Researcher: A glutamate stands out at this site, with a leucine, an arginine and a tryptophan of the binder gathered around it. It belongs to our target, a Cyanovirin-N domain-containing protein from Penicillium.

The target sequence is: MAFQKTACGVHLDAQPGATTLIATCNNDEGSGLETALVLDDYLGNEDGHLTWGGHGFSQKARNMSVSSEGPNHDPILHVDLAGPDGKYTTSDIDLAEHIANIDGELVVLPL

The starting minibinder, 91 residues long, is: NNLSPKERQEVRNALNNFRLAVKAFKRLAKRWKAEAAGGGKKGERRFQRRKRRLARAWLDGYQRELAKAKEPQLRKVYQDAVAYFERALAQ

Predicted starting complex, target first:
């Protein structure tokens, strides 16, 4: 389920190596719970590209943001990552493709 | 160990995702059980519903990944994950 459809206030707490996704997520009773997911536990930088299953993506990152895009308000993470040549390039990921709201908690589901 | 570098990375990513899923499942289940302790039978039913819903979400996802996977080592990771979350649903 696309977590942004049952959440609001989606943003980042940018901390190199510990960048955290924060949102207010509705639980099954309809209450909004502020919750957080440490993205660096789940995302890595593989040769300048965001990779699920890696870790520490934000240790050498620039210009991190999350935007709401398209008719479904997709939560797109934007970040500049250092590649193998040391050059920074933009990498983007749709967080909702792998993150779900399960009864007020953000979790990362398999691809 | 005749996997290509790309295949080895895919297996590592899948294994890491599985370990993280188990860690998150245990942490959330423990927290939800503690939250339910003061709620009697209704609290216990809510805890069981939340735990099962979470385990089913992971089981469904790993079953889809297993259906797509061809490399034996990758299939092994997904088979282990399916077995884990099937047991979690049975508890």
């Amino acid at each position: 389920m696309a977590f942004q459809k049952t959440a609001c206030g989606v943003h980042l707490d940018a901390q190199p190596g510990a960048t955290t996704l924060i949102a207010t997520c509705n639980n099954d009773e309809g209450s909004g719970l502020e919750t957080a997911l440490v993205l660096d536990d789940y995302l890595g930088n593989e040769d300048g590209h965001l990779t699920w299953g890696g870790h520490g993506f934000s240790q050498k990152a620039r210009n991190m943001s999350v935007s709401s895009e398209g008719p479904n308000h997709d939560p797109i993470l934007h970040v500049d990552l250092a590649g193998p040549d040391g050059k920074y390039t933009t990498s983007d990921i749709d967080l909702a493709e792998h993150i779900a709201n399960i009864d007020g908690e953000l979790v990362v589901l398999p691809l | 160990n005749n996997l290509s570098p790309k295949e080895r990375q895919e297996v590592r990513n899948a294994l890491n995702n599985f370990r993280l899923a188990v860690k998150a499942f245990k942490r959330l289940a423990k927290r939800w059980k503690a939250e339910a302790a003061g709620g009697g039978k209704k609290g216990e039913r809510r805890f069981q519903r939340r735990k099962r819903r979470l385990a089913r979400a992971w089981l469904d996802g790993y079953q889809r990944e297993l259906a797509k996977a061809k490399e034996p080592q990758l299939r092994k990771v997904y088979q282990d994950a399916v077995a884990y979350f099937e047991r979690a649903l049975a508890q």

How should I read its mutants?

Modeller: Every structure and binding effect here comes from calculation, with nothing measured. Each mutant is made from the working design, meaning the best so far, and compared with it. All swaps are in the binder, which meets the target through two helices.

Researcher: What does R50N do in the second helix?

Modeller: It is predicted to be harmful. R50 lies against the target's loop residue D103, forming a salt bridge with its side chain and a hydrogen bond to its backbone. Asparagine still touches D103 and hydrogen-bonds to it, but has no charge, which suggests that the charge pairing matters. R50 stays.

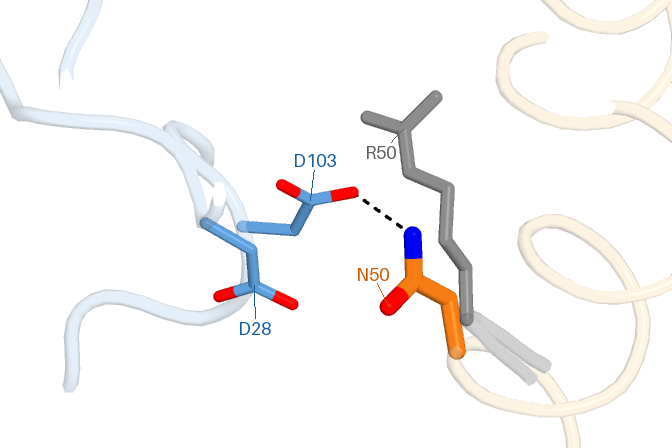
R50N is shown with the old side chain in gray, the new one in orange, and target residues D28 and D103 in blue. These views use one predicted model apiece and draw its polar contacts as dashes; a bond that most other predictions lack is treated as absent in the text.

Researcher: And G61I, further along that helix?

Modeller: That swap is expected to reduce affinity sharply. G61 only grazes the target's P110, and with isoleucine the binder cannot be placed reliably. Glycine has no side chain, so a branched replacement may simply not fit. The glycine is kept.

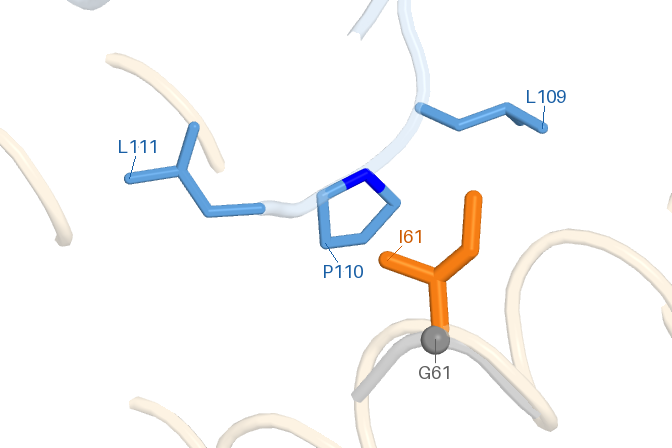
G61I is laid onto the earlier design's pose, beside target residues L109, P110 and L111.

Researcher: How does R53N fare, also in the second helix?

Modeller: It is predicted to be tolerated, with no real change. R53 makes a salt bridge with the target's D28 and rests against its I102, whereas asparagine hardly reaches D28. The contacts don't explain why that loss costs so little. The working design is unchanged.

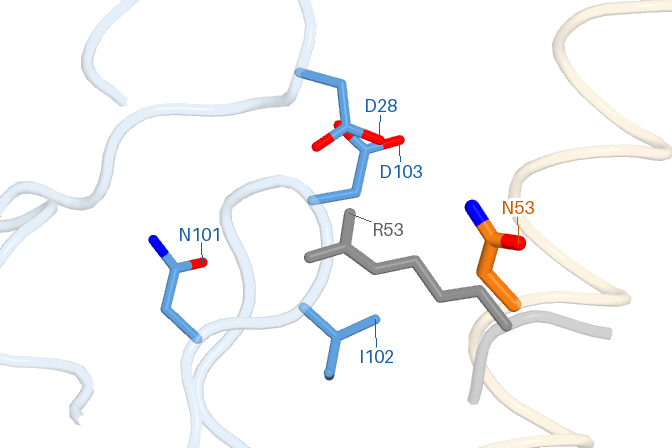
R53N appears with target residues D28, I102 and D103.

Researcher: What about N16L in the first helix?

Modeller: This mutant is predicted to be damaging, so N16 remains. The asparagine hydrogen-bonds to the backbone of the target's G53. A leucine side chain cannot do that and merely brushes the target's H55, while the binder's E65 also loses contact with target L111. Either loss could contribute.

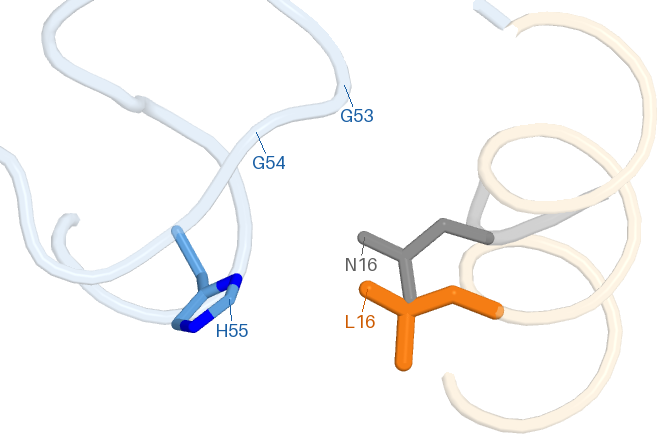
N16L is shown near target residues G53, G54 and H55.

Researcher: One turn along, what comes of L20W?

Modeller: It is predicted to be very harmful. L20 sits against Y42 in a target helix. Tryptophan keeps that contact and reaches the target's V108 and P110, but the pose shifts. Binder residues N17 and A21 pick up P110, and W32 gains a hydrogen bond to target E105. Meanwhile the binder's N16, L28 and L54 lose the target's G53, E105 and I102, respectively. The large ring seems to lever the binder out of place, and leucine is retained.

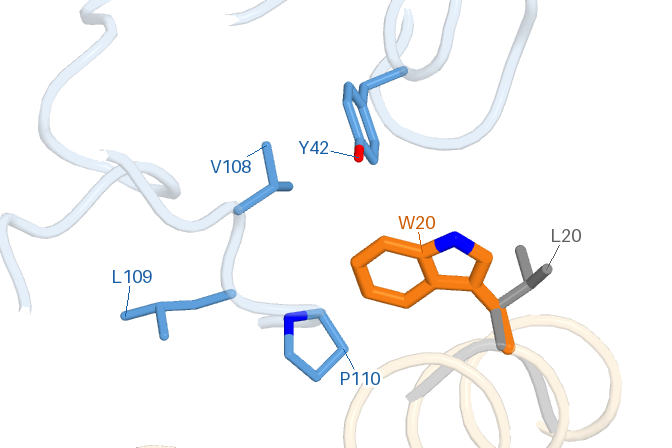
L20W is shown with the old binder laid onto the new pose, near target residues Y42, V108 and P110.

Researcher: Back in the second helix, what does G61Y give?

Modeller: Tyrosine is predicted to be severely damaging. Glycine's light touch on the target's P110 gives way to a complex with no dependable arrangement. Since both an aliphatic and an aromatic side chain fare badly, lack of room is the likely cause. G61 stays.

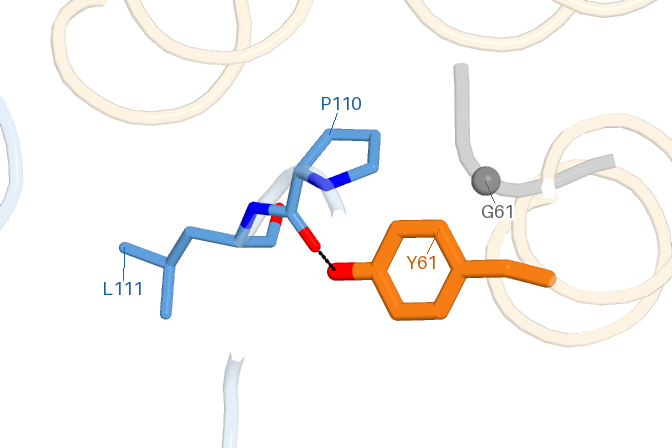
G61Y is drawn beside target residues P110 and L111.

Researcher: What happens with L28N in the first helix?

Modeller: It is expected to reduce affinity greatly and is set aside. L28 leans on the target's E105, the strand glutamate you mentioned, and with asparagine no trustworthy pose emerges. Glutamate has a hydrocarbon stem beneath its charged tip, which a nonpolar side chain probably covers better than a small amide does.

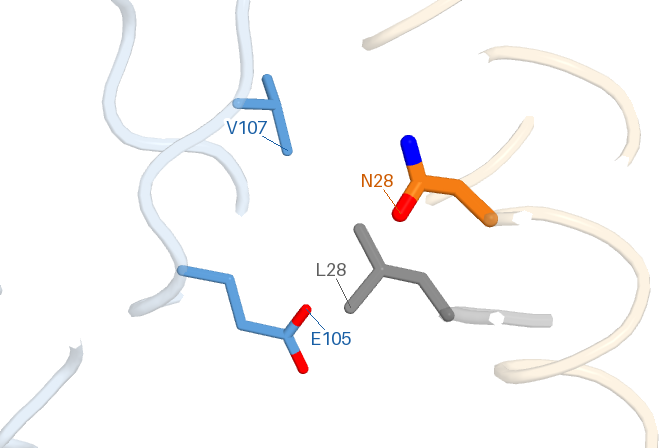
L28N appears alongside target residues E105 and V107.

Researcher: And R31N, a turn further on?

Modeller: That one is predicted to be harmless, though it offers no gain and isn't kept. R31 forms a salt bridge with the target's E105, while asparagine finds no lasting partner. The hydrogen bond from binder N16 to target G53 also disappears, so losing that bond may not fully explain N16L.

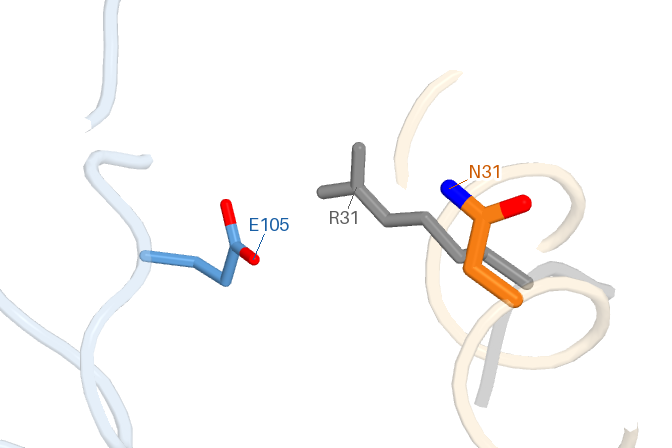
R31N is shown with the target's E105.

Researcher: What is the outcome for R53K in the second helix?

Modeller: It is predicted to be advantageous, and this mutant becomes the working design. Like arginine, lysine pairs with the target's D28 and lies against its I102. A flexible hydrocarbon chain ending in a positive charge suits those neighbours, but the matching contacts leave lysine's advantage unexplained.

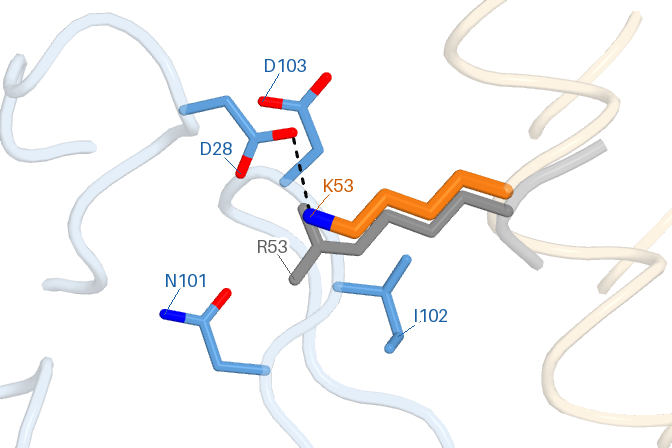
R53K is drawn among target residues D28, I102 and D103.

Researcher: How about L28I in the first helix?

Modeller: This swap is expected to enhance affinity and is carried forward with R53K. Isoleucine touches the target's E105, as leucine does. Elsewhere, binder W32 gains contact with target D103, and binder L54 loses target V107. Isoleucine remains nonpolar, unlike asparagine, and branches closer to the backbone than leucine, which may seat the helix more favorably.

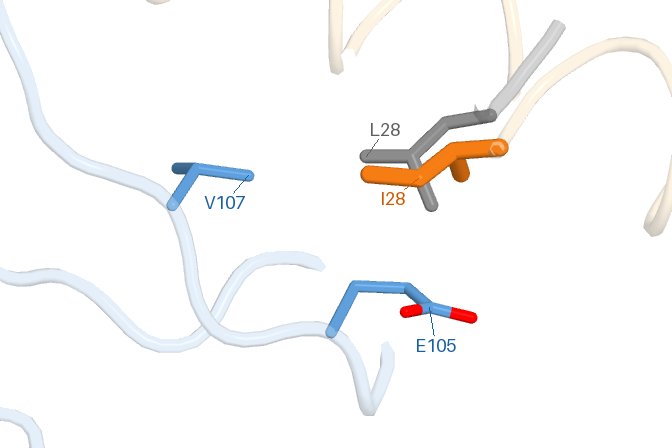
L28I is shown next to target residues E105 and V107.

Researcher: What does R31Y do nearby?

Modeller: It is predicted to be tolerated, leaving the working design as it is. Arginine's salt bridge to the target's E105 becomes a glancing contact from tyrosine. Together with R31N, this suggests that the bridge adds little, perhaps because water competes for both charges.

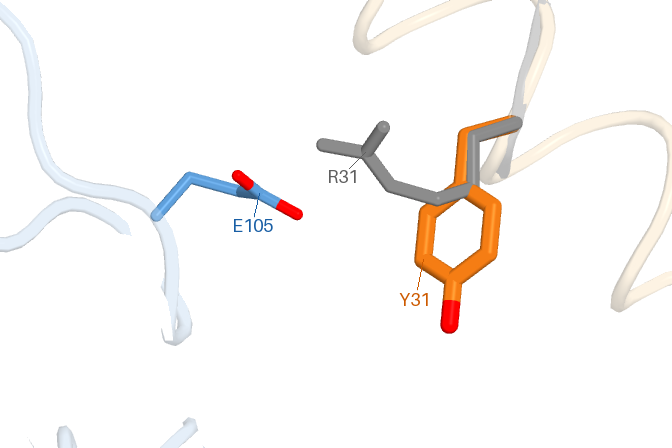
R31Y appears beside the target's E105.

Researcher: And W58F in the second helix?

Modeller: Phenylalanine is predicted to be harmless but no better, so W58 stays. Tryptophan spreads across the target's V107, L109 and P110 and hydrogen-bonds to the backbone of its V108. Phenylalanine retains only P110. A smaller aromatic ring may be enough, although the lost contacts would suggest a penalty.

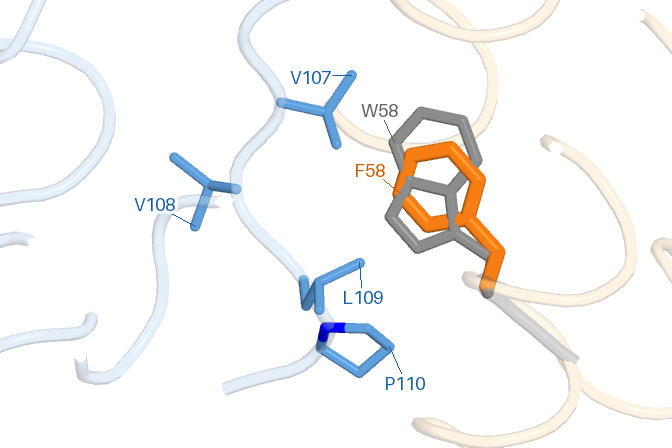
W58F is shown against target residues V107 through P110.

Researcher: What comes of N17L in the first helix?

Modeller: It is predicted to be helpful and joins the working design. N17 touches the target's L111, whereas leucine settles against its W52 and G53. The binder also gains contacts from Q9 to target E46 and from E65 to target L111, and N16 regains its hydrogen bond to G53. Binder L20 loses a contact with target D41, and binder W58 loses target P110. Covering a tryptophan with a nonpolar side chain plausibly drives the gain, though the other changes may share in it.

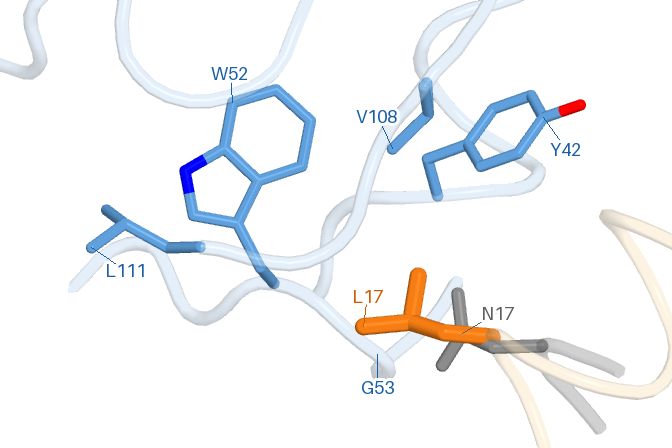
N17L is drawn with target residues Y42, W52, G53 and L111.

Researcher: How does E65Q fare in the second helix?

Modeller: It is expected to leave affinity about the same and isn't adopted. E65 rests on the target's L111. Glutamine touches the target's P110 and hydrogen-bonds to the L111 backbone. An amide can donate a hydrogen bond where a carboxylate cannot, but the trade appears even.

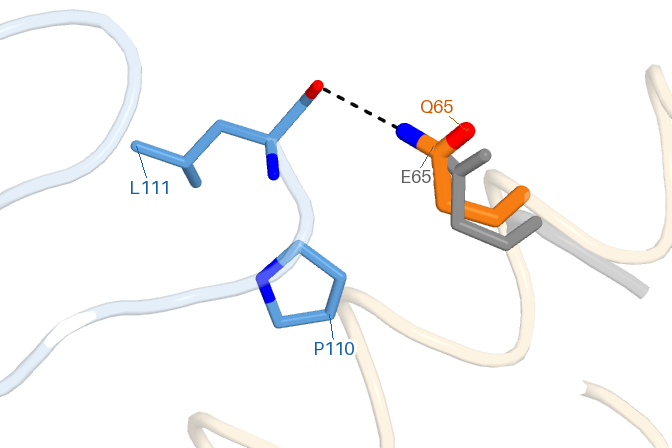
E65Q appears near target residues P110 and L111.

Researcher: What about R31Y now that the first helix carries L17?

Modeller: Again it is predicted to be tolerated, without benefit. The salt bridge with the target's E105 is lost and tyrosine only skims that residue, so the position looks permissive in both backgrounds. R31 remains.

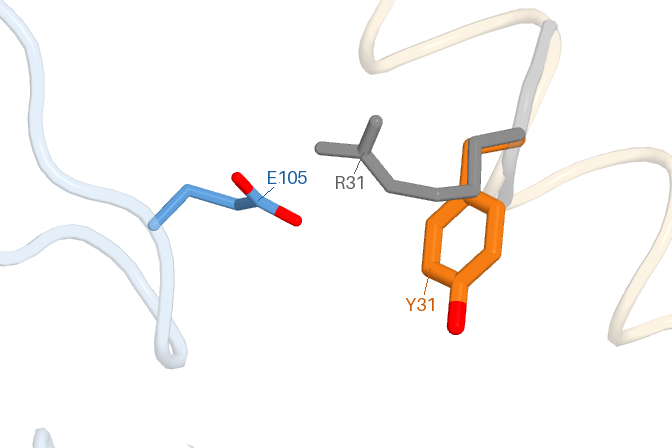
R31Y is drawn with target residue E105.

Researcher: And N13S, earlier in that helix?

Modeller: The swap is predicted to be neutral, and N13 is kept. Both asparagine and serine sit against the target's G53, though the mutant loses the contact between binder Q9 and target E46. Either small polar side chain seems adequate beside this loop.

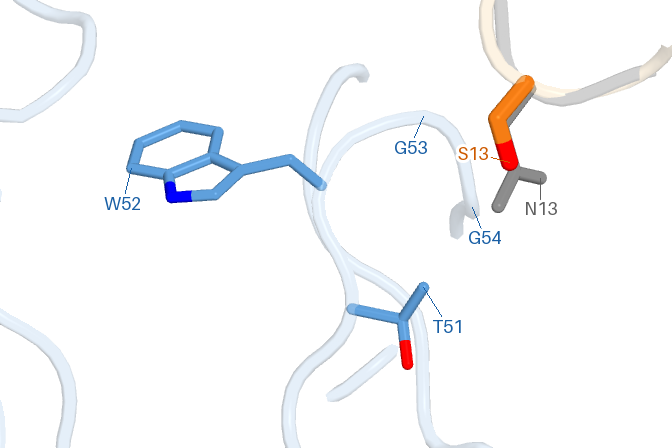
N13S is shown by target residues T51 through G54.

Researcher: What does W58Y give in the second helix?

Modeller: It is expected to have little effect on affinity, so tryptophan stays. In this working design, W58 contacts the target's V107 and L109 and hydrogen-bonds to its V108 backbone. Tyrosine keeps only L109, while binder L54 picks up V107. As with phenylalanine, the hydrogen bond appears dispensable.

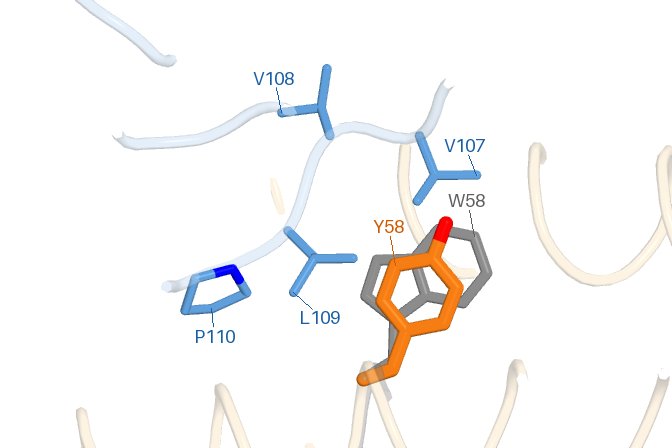
W58Y appears with target residues V107 through P110.

Researcher: How about R46K, earlier in the same helix?

Modeller: Lysine is predicted to be harmless, with no advantage, and isn't taken up. Both side chains form a salt bridge with the target's loop residue E29, so either positive group seems to serve.

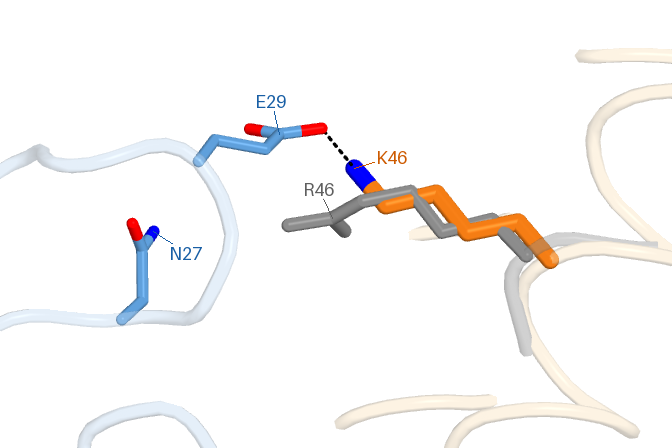
R46K is shown beside target residues N27 and E29.

Researcher: Which design comes out best overall?

Modeller: The one carrying N17L+L28I+R53K. Together these swaps are expected to enhance affinity greatly over the start, and the interface is modelled with confidence.

Its sequence is: NNLSPKERQEVRNALNLFRLAVKAFKRIAKRWKAEAAGGGKKGERRFQRRKRKLARAWLDGYQRELAKAKEPQLRKVYQDAVAYFERALAQ

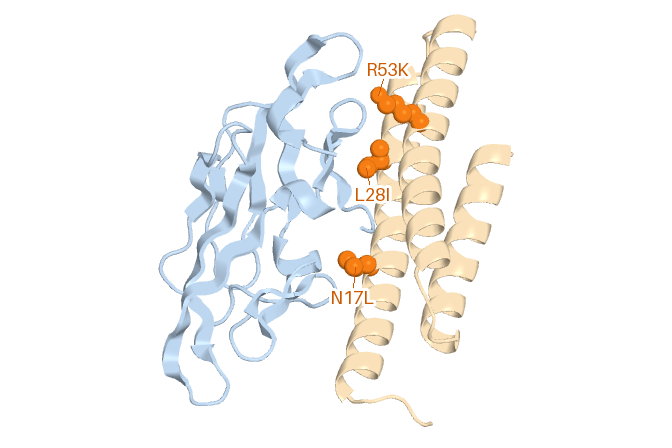
The whole final complex shows the target in pale blue and the binder in pale orange, with the side chains of N17L+L28I+R53K as orange spheres.

Researcher: So what does this target want from a binder?

Modeller: On the first helix, the predictions favor medium-sized nonpolar side chains: L17 against the target's W52 and G53, L20 against its Y42, and I28 against its E105. Beside them, they prefer asparagine to leucine at binder position 16, facing the G53 backbone.

On the second helix, they favor positive charges toward the target's acidic loops, with binder R50 on D103 and binder K53 between D28 and I102, although asparagine matches arginine at position 53. Binder position 58 covers the target's hydrophobic tail and accepts each aromatic ring tried. Positions 13, 31, 46 and 65 also tolerate the alternatives tried.

The changes to avoid, as predicted, are trading R50 for a short neutral amide and, above all, putting tryptophan at binder position 20, a small polar residue at 28, or a bulky side chain in place of G61.